# A nanobody on the strands and loops of an RNA-binding protein

The nanobody covers a patch of strands and neighbouring loops on an RNA-binding protein from *Caballeronia choica*, a surface that mixes hydrophobic side chains with charged and polar ones. All structures and binding outcomes here are computer predictions rather than measurements.

Target sequence: MADLWMGNVEPGTTDEEIKEFLIKYGFPPFDAIEHIEGDGSRPAVLLTFAGVGPEALRHLQPRVHDMFWKNHKINVQVMKDRSE

Starting nanobody: QVQLQESGGGLVQAGGSLRLSCAASGRHFSYLSMGWFRQAPGKEREFVAAIEWSEGTTKYVDSVKGRFTISRDNSKNTVYLEMNSLKPEDTAVYYCGAAYPEYDPVTRPSGIDYWGQGTQVTVSS

In silico complex, binder last:
Amino acid sequence: MADLWMGNVEPGTTDEEIKEFLIKYGFPPFDAIEHIEGDGSRPAVLLTFAGVGPEALRHLQPRVHDMFWKNHKINVQVMKDRSE
Amino acid sequence: QVQLQESGGGLVQAGGSLRLSCAASGRHFSYLSMGWFRQAPGKEREFVAAIEWSEGTTKYVDSVKGRFTISRDNSKNTVYLEMNSLKPEDTAVYYCGAAYPEYDPVTRPSGIDYWGQGTQVTVSS
């Protein structure tokens, strides 16, 4: 199980759009998504992948990090184990 | 979604010490970079110290280096500021701030997603 942070996502982007984008770049489908509101100016999502570990995500993360997607440069980070 | 509550402020003589605490409620504390800011009357809120979410790297404003130490305890959802060798110019309301991973530096107020209500620190000469 591993979590992926995706920041600076265009407002109004659907969960399905996010899933299809990541699959296009080699990610497995995520199993859960949480929307992070903040003050509303910097929308982000926290994605949970049940069938993979953080190392698998670290290999995939560079494919999409800092990419311009939907007119925004997205910030993609592999989250550390919550027990850490 | 995240609520922050500062405590530990008070009145202390110059040269003294205080320990501030900032308790966070809500989810994902370990994903947050945490910071302390302060605001003296008639001045803008200024950065004091920060501790980032991934490796725990710390940053300090130059005026507090060697005197203040920021730390965090993720098991208690709490960040601390140990303040030693306090000076009258350290007198201010101290605010805890939290930020999600972003490009903006946590050393600026605009980089903070959640604020606490503040705790008063008064250093008498």

Numbering runs sequentially along each chain, not by an antibody scheme. The nanobody's CDR1 meets target Asp3, Glu34, Leu46 and Met79, and CDR2 touches Gln77 and Met79. CDR3 stretches across target Trp5 and Ile36, reaching Arg42 and the residues around Lys73. Every replacement is made in the nanobody, on the current lead, meaning the best design so far.

## CDR3 around target Trp5 and Arg42

What does Tyr100Gln/Pro101Leu/Tyr103Leu do to the starting design? Predicted affinity falls, and the model cannot place the nanobody reliably. In the lead, Tyr100 rests against target Trp5 and Ile36, Pro101 packs and hydrogen-bonds through its backbone to Trp5, and Tyr103 hydrogen-bonds to Asp66 and the Ile74 backbone. Removing three rings probably costs packing and loop rigidity, though their shares cannot be separated.

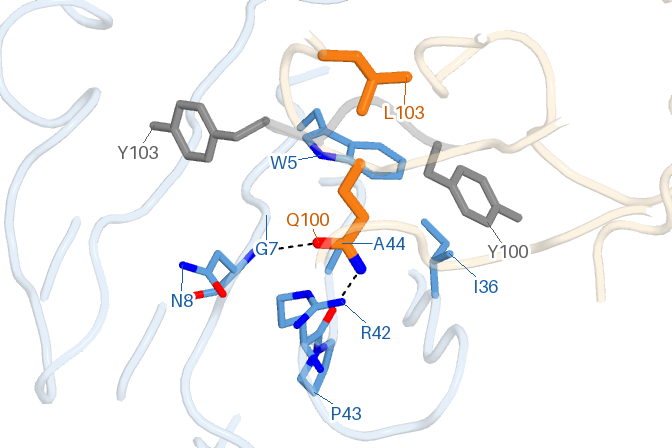
Tyr100Gln and Tyr103Leu are shown with target residues including Trp5, Ile36 and Arg42, with old side chains gray, new ones orange and the target's residues blue. These views use one predicted model apiece and draw its polar contacts as dashes; the text follows the consensus of the predictions, so the two can differ.

How does Glu102Tyr/Gly111Phe/Tyr114Val fare? It lowers predicted affinity and leaves the binding position uncertain. Originally Glu102 lies against target Arg42, Gly111 grazes that arginine, and Tyr114 brushes target Gly38. Two added rings might crowd Arg42, but no single replacement can be blamed.

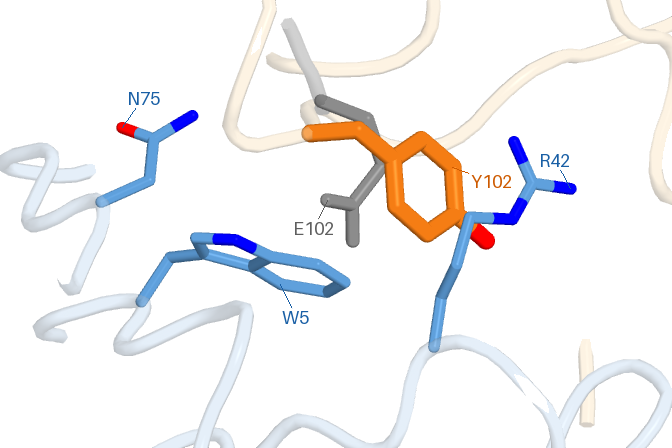
Glu102Tyr is shown with target Trp5, Arg42 and Asn75.

What about Gly111Ala alone? Predicted affinity holds level, and the lead stays. The faint contact with target Arg42 disappears, as does the salt bridge from nanobody Asp104 to that arginine, suggesting that neither contributes much.

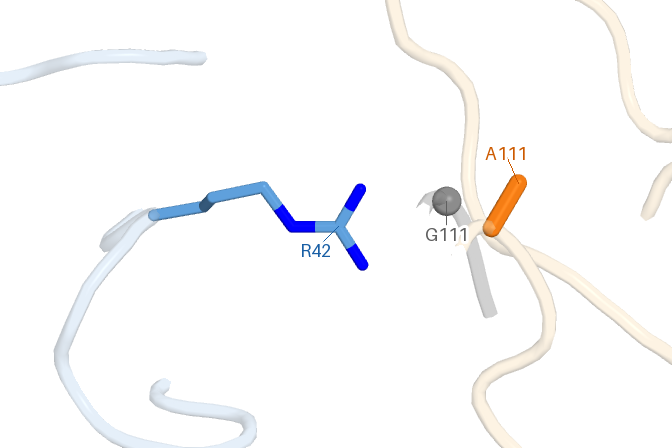
Gly111Ala is shown with target Arg42.

What follows from Tyr31Arg/Tyr100Leu/Glu102Asp? Predicted affinity drops, with no dependable complex to inspect. The lead's Tyr31 hydrogen-bonds to target Asp3 while lying against Leu46 and Met79. Arginine could pair with the acid but may suit those hydrophobic neighbours poorly. Leu100 also offers target Trp5 less surface, and Asp102 has a shorter reach toward Arg42, so any of the three could contribute.

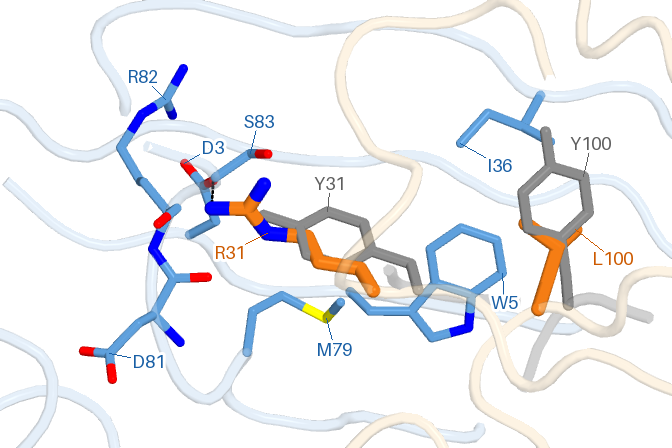
Tyr31Arg and Tyr100Leu are shown with target residues including Asp3, Trp5, Ile36 and Met79.

What happens with Gly56Asp/Tyr100Trp/Ile112Tyr? Predicted affinity rises sharply, making this the current lead. Trp100 covers target Trp5 and Ile36 as tyrosine did, but with a broader ring. Tyr112 lightly touches target Asp39 and Arg42, where isoleucine had no lasting contact, and position 56 still has none.

Elsewhere, nanobody Asp113 gains contact with target Gly38 and a hydrogen bond to the Asp39 backbone, Tyr103 reaches target His65, and His28 loses its packing against target Glu34. CDR3 seems better seated, although the credit belongs to the three replacements as a group.

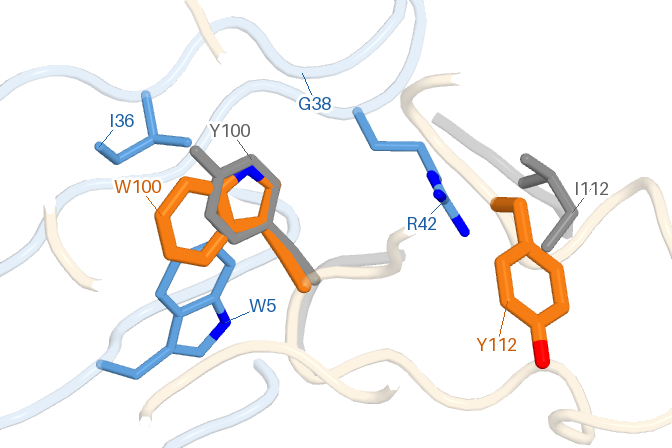
Tyr100Trp and Ile112Tyr are shown with target Trp5, Ile36, Gly38 and Arg42.

How does the new lead respond to Glu102Asn? Predicted affinity rises again, and the replacement is kept. Asparagine lies against target Arg42 just as glutamate did, so a negative charge appears unnecessary here. Nanobody Gln1 gains a hydrogen bond to the target Gly38 backbone and Asp56 pairs with target Lys80, while the Pro101 contact with target Met79 and the Asp104 bridge to Arg42 vanish. The shorter, neutral side chain may let the nanobody settle differently.

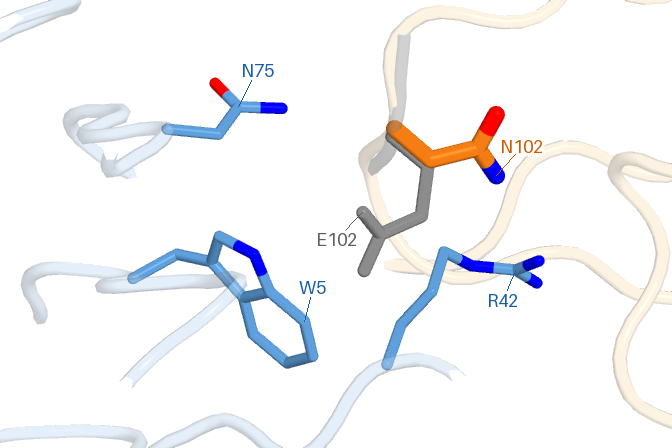
Glu102Asn is shown with target Trp5, Arg42 and Asn75.

## CDR1 and the length of CDR3

What is the effect of Tyr31Pro/Ser110Gly/Tyr112Asn? Predicted affinity falls steeply, and no trustworthy binding arrangement emerges. Proline cannot reproduce the hydrogen bond from Tyr31 to target Asp3, and has less reach toward Leu46 and Met79. Gly110 may loosen a backbone that hydrogen-bonds to target Arg42, while Asn112 removes the ring beside Asp39 and Arg42. These possible costs cannot be told apart.

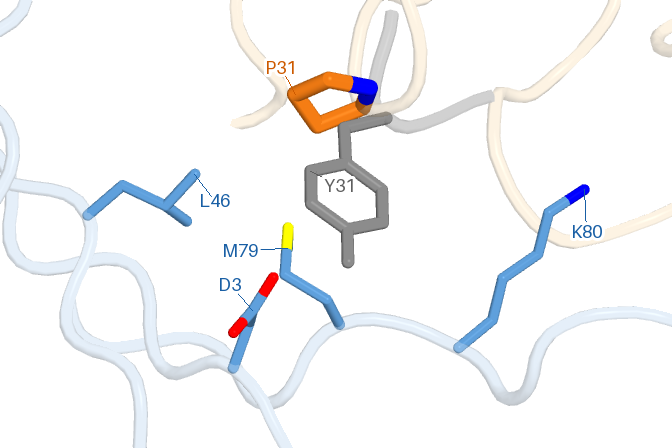
Tyr31Pro is shown with target Asp3, Leu46, Met79 and Lys80, with the variant laid onto the earlier design's pose.

Where does Gly111Tyr leave the design? Predicted affinity is essentially unchanged, so glycine stays. Both residues hydrogen-bond to target Arg42 through the backbone, which may explain why the side chain matters little. Nanobody Asn102 and Asp104 gain polar links to Arg42 and Tyr103 loses touch with target His65, for no net benefit.

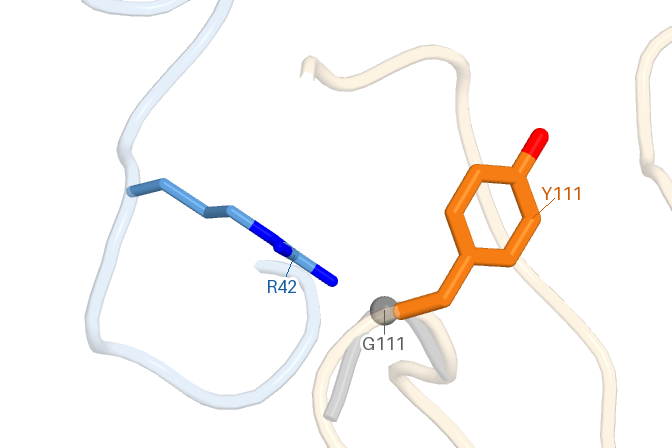
Gly111Tyr is shown with target Arg42.

What comes of Pro101Arg? There is a large fall in predicted affinity, and the model finds no convincing placement. Proline sits against target Trp5 and restricts the loop's backbone. A long, flexible, charged side chain probably provides neither that compact fit nor that restraint.

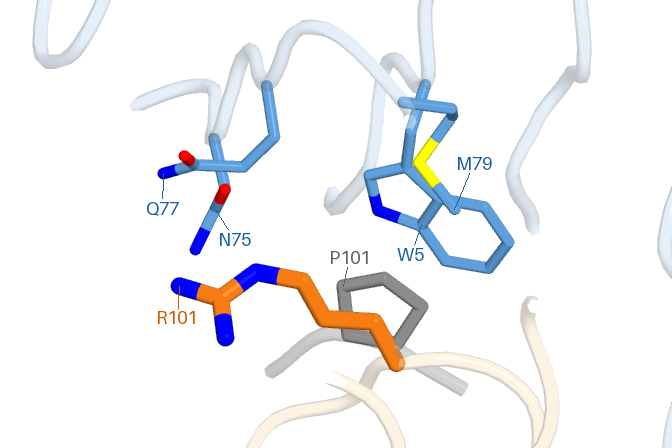
Pro101Arg is shown with target Trp5, Asn75, Gln77 and Met79.

What does Tyr103Phe change? Predicted affinity rises, and this design becomes the current lead. Removing the hydroxyl gives up a hydrogen bond to target Asp66, but the ring still touches His65, Asp66, Lys73 and Asn75, and now Ile74 too. Nanobody Pro101 adds contact with target Gln77 and the Asn102 backbone hydrogen-bonds to Asn75, while Trp53 and Asp56 lose their links to target Lys80. A hydroxyl must shed water to enter an interface, and here ring packing seems worth more than its hydrogen bond.

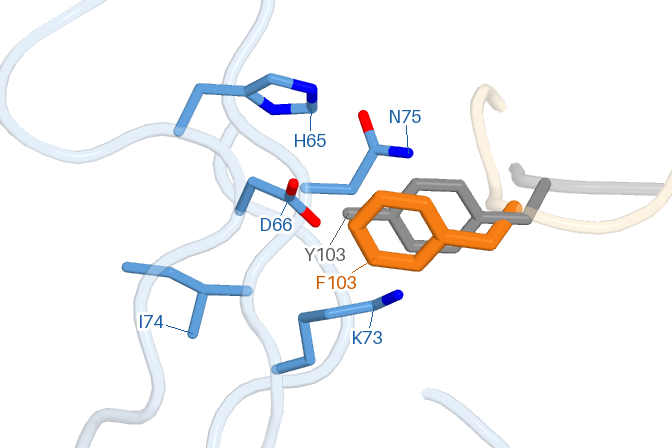
Tyr103Phe is shown with target His65, Asp66, Lys73, Ile74 and Asn75.

## CDR2, CDR3 and the loop around target Gly38

How does Trp53Ile/Trp100Leu/Asp113Tyr compare? Predicted affinity plunges, and the complex can no longer be modelled with confidence. Smaller side chains replace the rings that cover target Gln77 and Met79 (Trp53) and target Trp5 and Ile36 (Trp100). Tyr113 removes a negative charge near target Asp39, but also rules out the salt bridge that Asp113 makes with Arg42. Lost packing and lost charge pairing are both plausible causes.

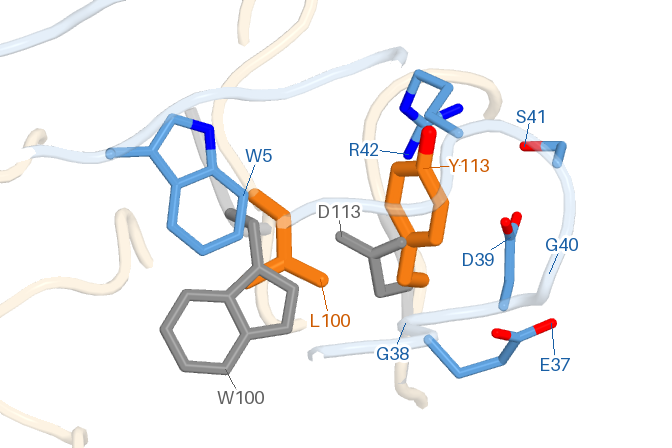
Asp113Tyr and Trp100Leu are shown with target residues including Trp5, Gly38, Asp39 and Arg42, with the variant laid onto the earlier design's pose.

What does Tyr114Glu do? Predicted affinity stays about where it was, and tyrosine is retained. Packing against target Gly38 dwindles to a light touch, and nanobody Pro101 loses contact with target Gln77. The ring at 114 therefore appears dispensable.

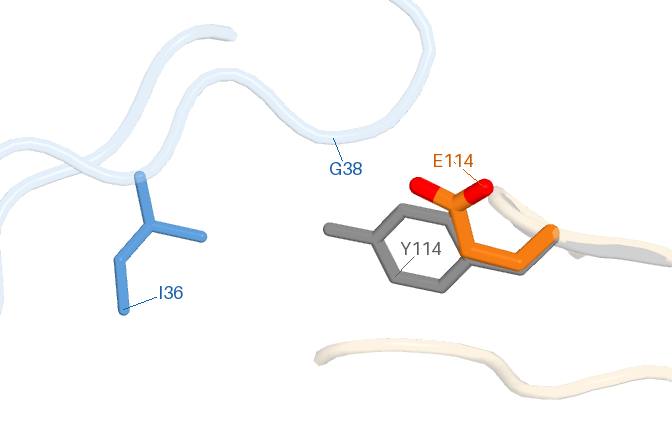
Tyr114Glu is shown with target Ile36 and Gly38.

What results from Glu52Asp/Phe103Tyr/Tyr112Ile? Predicted affinity falls. Position 52 has no lasting target contact in either form, and Ile112 grazes target Asp39 and Arg42 as tyrosine did. Tyr103 hydrogen-bonds to target Asp66 and the Ile74 backbone but leaves His65. Nanobody Asp104 regains its bridge to target Arg42, while Pro101 loses Gln77 and the backbones of Asn102 and Gly111 lose their bonds to Asn75 and Arg42. The outcome fits a preference for Phe103, though the other replacements may contribute.

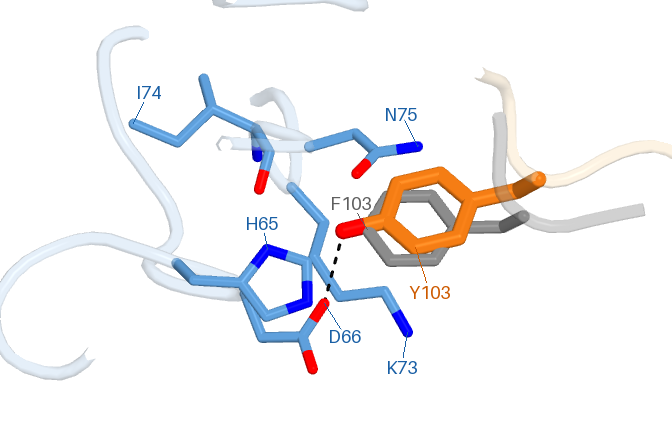
Phe103Tyr is shown with target His65, Asp66, Lys73, Ile74 and Asn75.

## The strands around target Trp5 and their borders

What happens with Pro101Tyr? Predicted affinity falls a long way, leaving no reliable structure. The lead's proline touches target Trp5 and Gln77 and makes a backbone hydrogen bond to Trp5. Since an aromatic ring fares as poorly as arginine, the site probably depends on proline's small size or constrained backbone.

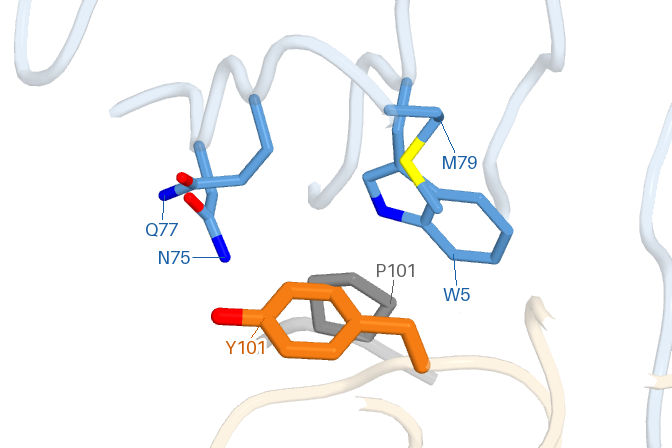
Pro101Tyr is shown with target Trp5, Asn75, Gln77 and Met79.

How does Tyr31His/Phe103Tyr/Gly111Ser turn out? The fall in predicted affinity is large. His31 keeps the hydrogen bond to target Asp3 and the contacts with Leu46 and Met79. Tyr103 trades packing against target Asp66 and Ile74 for a hydrogen bond to Asp66, and Ser111 loses the backbone bond to Arg42. Nanobody Pro101 also loses its hydrogen bond to target Trp5 and its contact with Gln77, and Asn102 leaves Arg42. CDR3 seems to loosen, which a restored bridge from Asp56 to target Lys80 does not offset, but no one replacement is isolated as the cause.

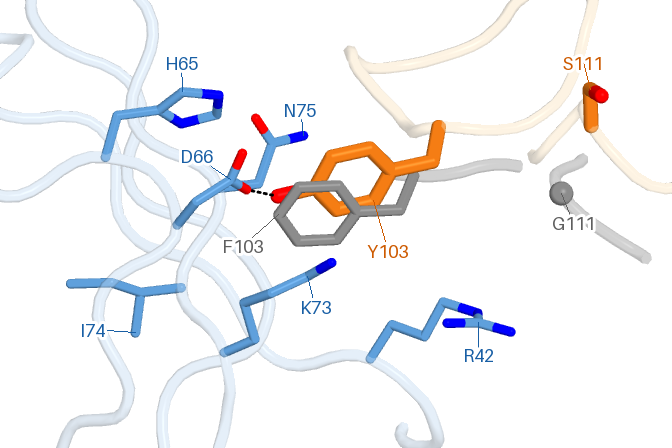
Phe103Tyr and Gly111Ser are shown with target Arg42, His65, Asp66, Lys73, Ile74 and Asn75.

What is the effect of Tyr114Trp? Predicted affinity drops sharply. The larger ring adds target Ile36 to its Gly38 contact, and the nanobody's Trp53 backbone bonds to target Lys80. However, Asn102 loses its backbone bond to target Asn75, Phe103 its packing against Asp66, and Asp113 its contact with Gly38. Since glutamate is tolerated here, the likely trouble is extra bulk shifting CDR3.

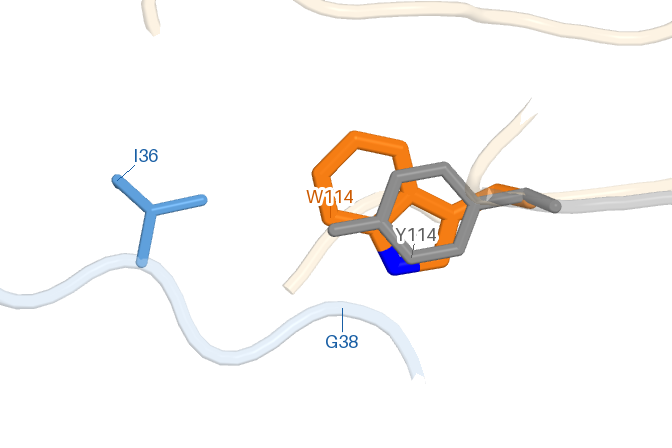
Tyr114Trp is shown with target Ile36 and Gly38.

## What this surface asks of a binder

The best design carries Gly56Asp/Tyr100Trp/Glu102Asn/Tyr103Phe/Ile112Tyr. Its predicted affinity is far above that of the start, and its interface is modelled with confidence.

Final nanobody: QVQLQESGGGLVQAGGSLRLSCAASGRHFSYLSMGWFRQAPGKEREFVAAIEWSEDTTKYVDSVKGRFTISRDNSKNTVYLEMNSLKPEDTAVYYCGAAWPNFDPVTRPSGYDYWGQGTQVTVSS

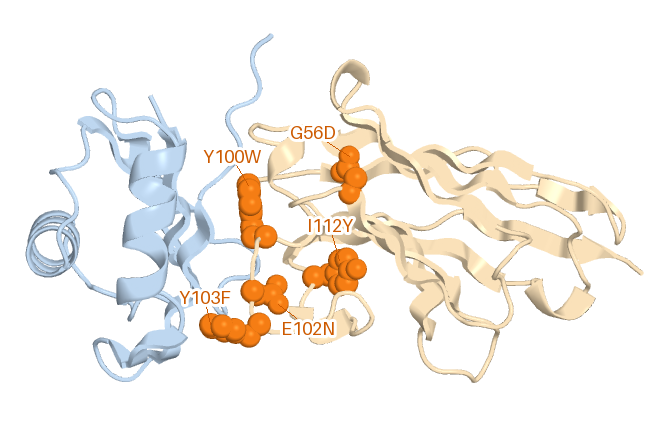
The whole final complex is shown with the target pale blue, the nanobody pale orange and side chains that differ from the start as orange spheres.

The predictions favor a CDR3 with proline at 101 against target Trp5, asparagine rather than glutamate at 102 beside Arg42, and phenylalanine rather than tyrosine at 103 among His65, Asp66 and Lys73 to Asn75. Single replacements support each choice.

With less certainty, because these positions change only in combination, they favor a broad ring at 100 over target Trp5 and Ile36, Tyr31 by Asp3 and Leu46, Trp53 over Gln77 and Met79, and Asp113 paired with Arg42. Nanobody Arg27 and His28 also engage target Glu34 but remain untested.

Position 111 tolerates alanine or tyrosine, and 114 tolerates glutamate, without predicted gain. The predictions argue against large side chains at 101, tryptophan at 114, and adding salt bridges or hydrogen bonds at the expense of CDR3's fit along the target's strands.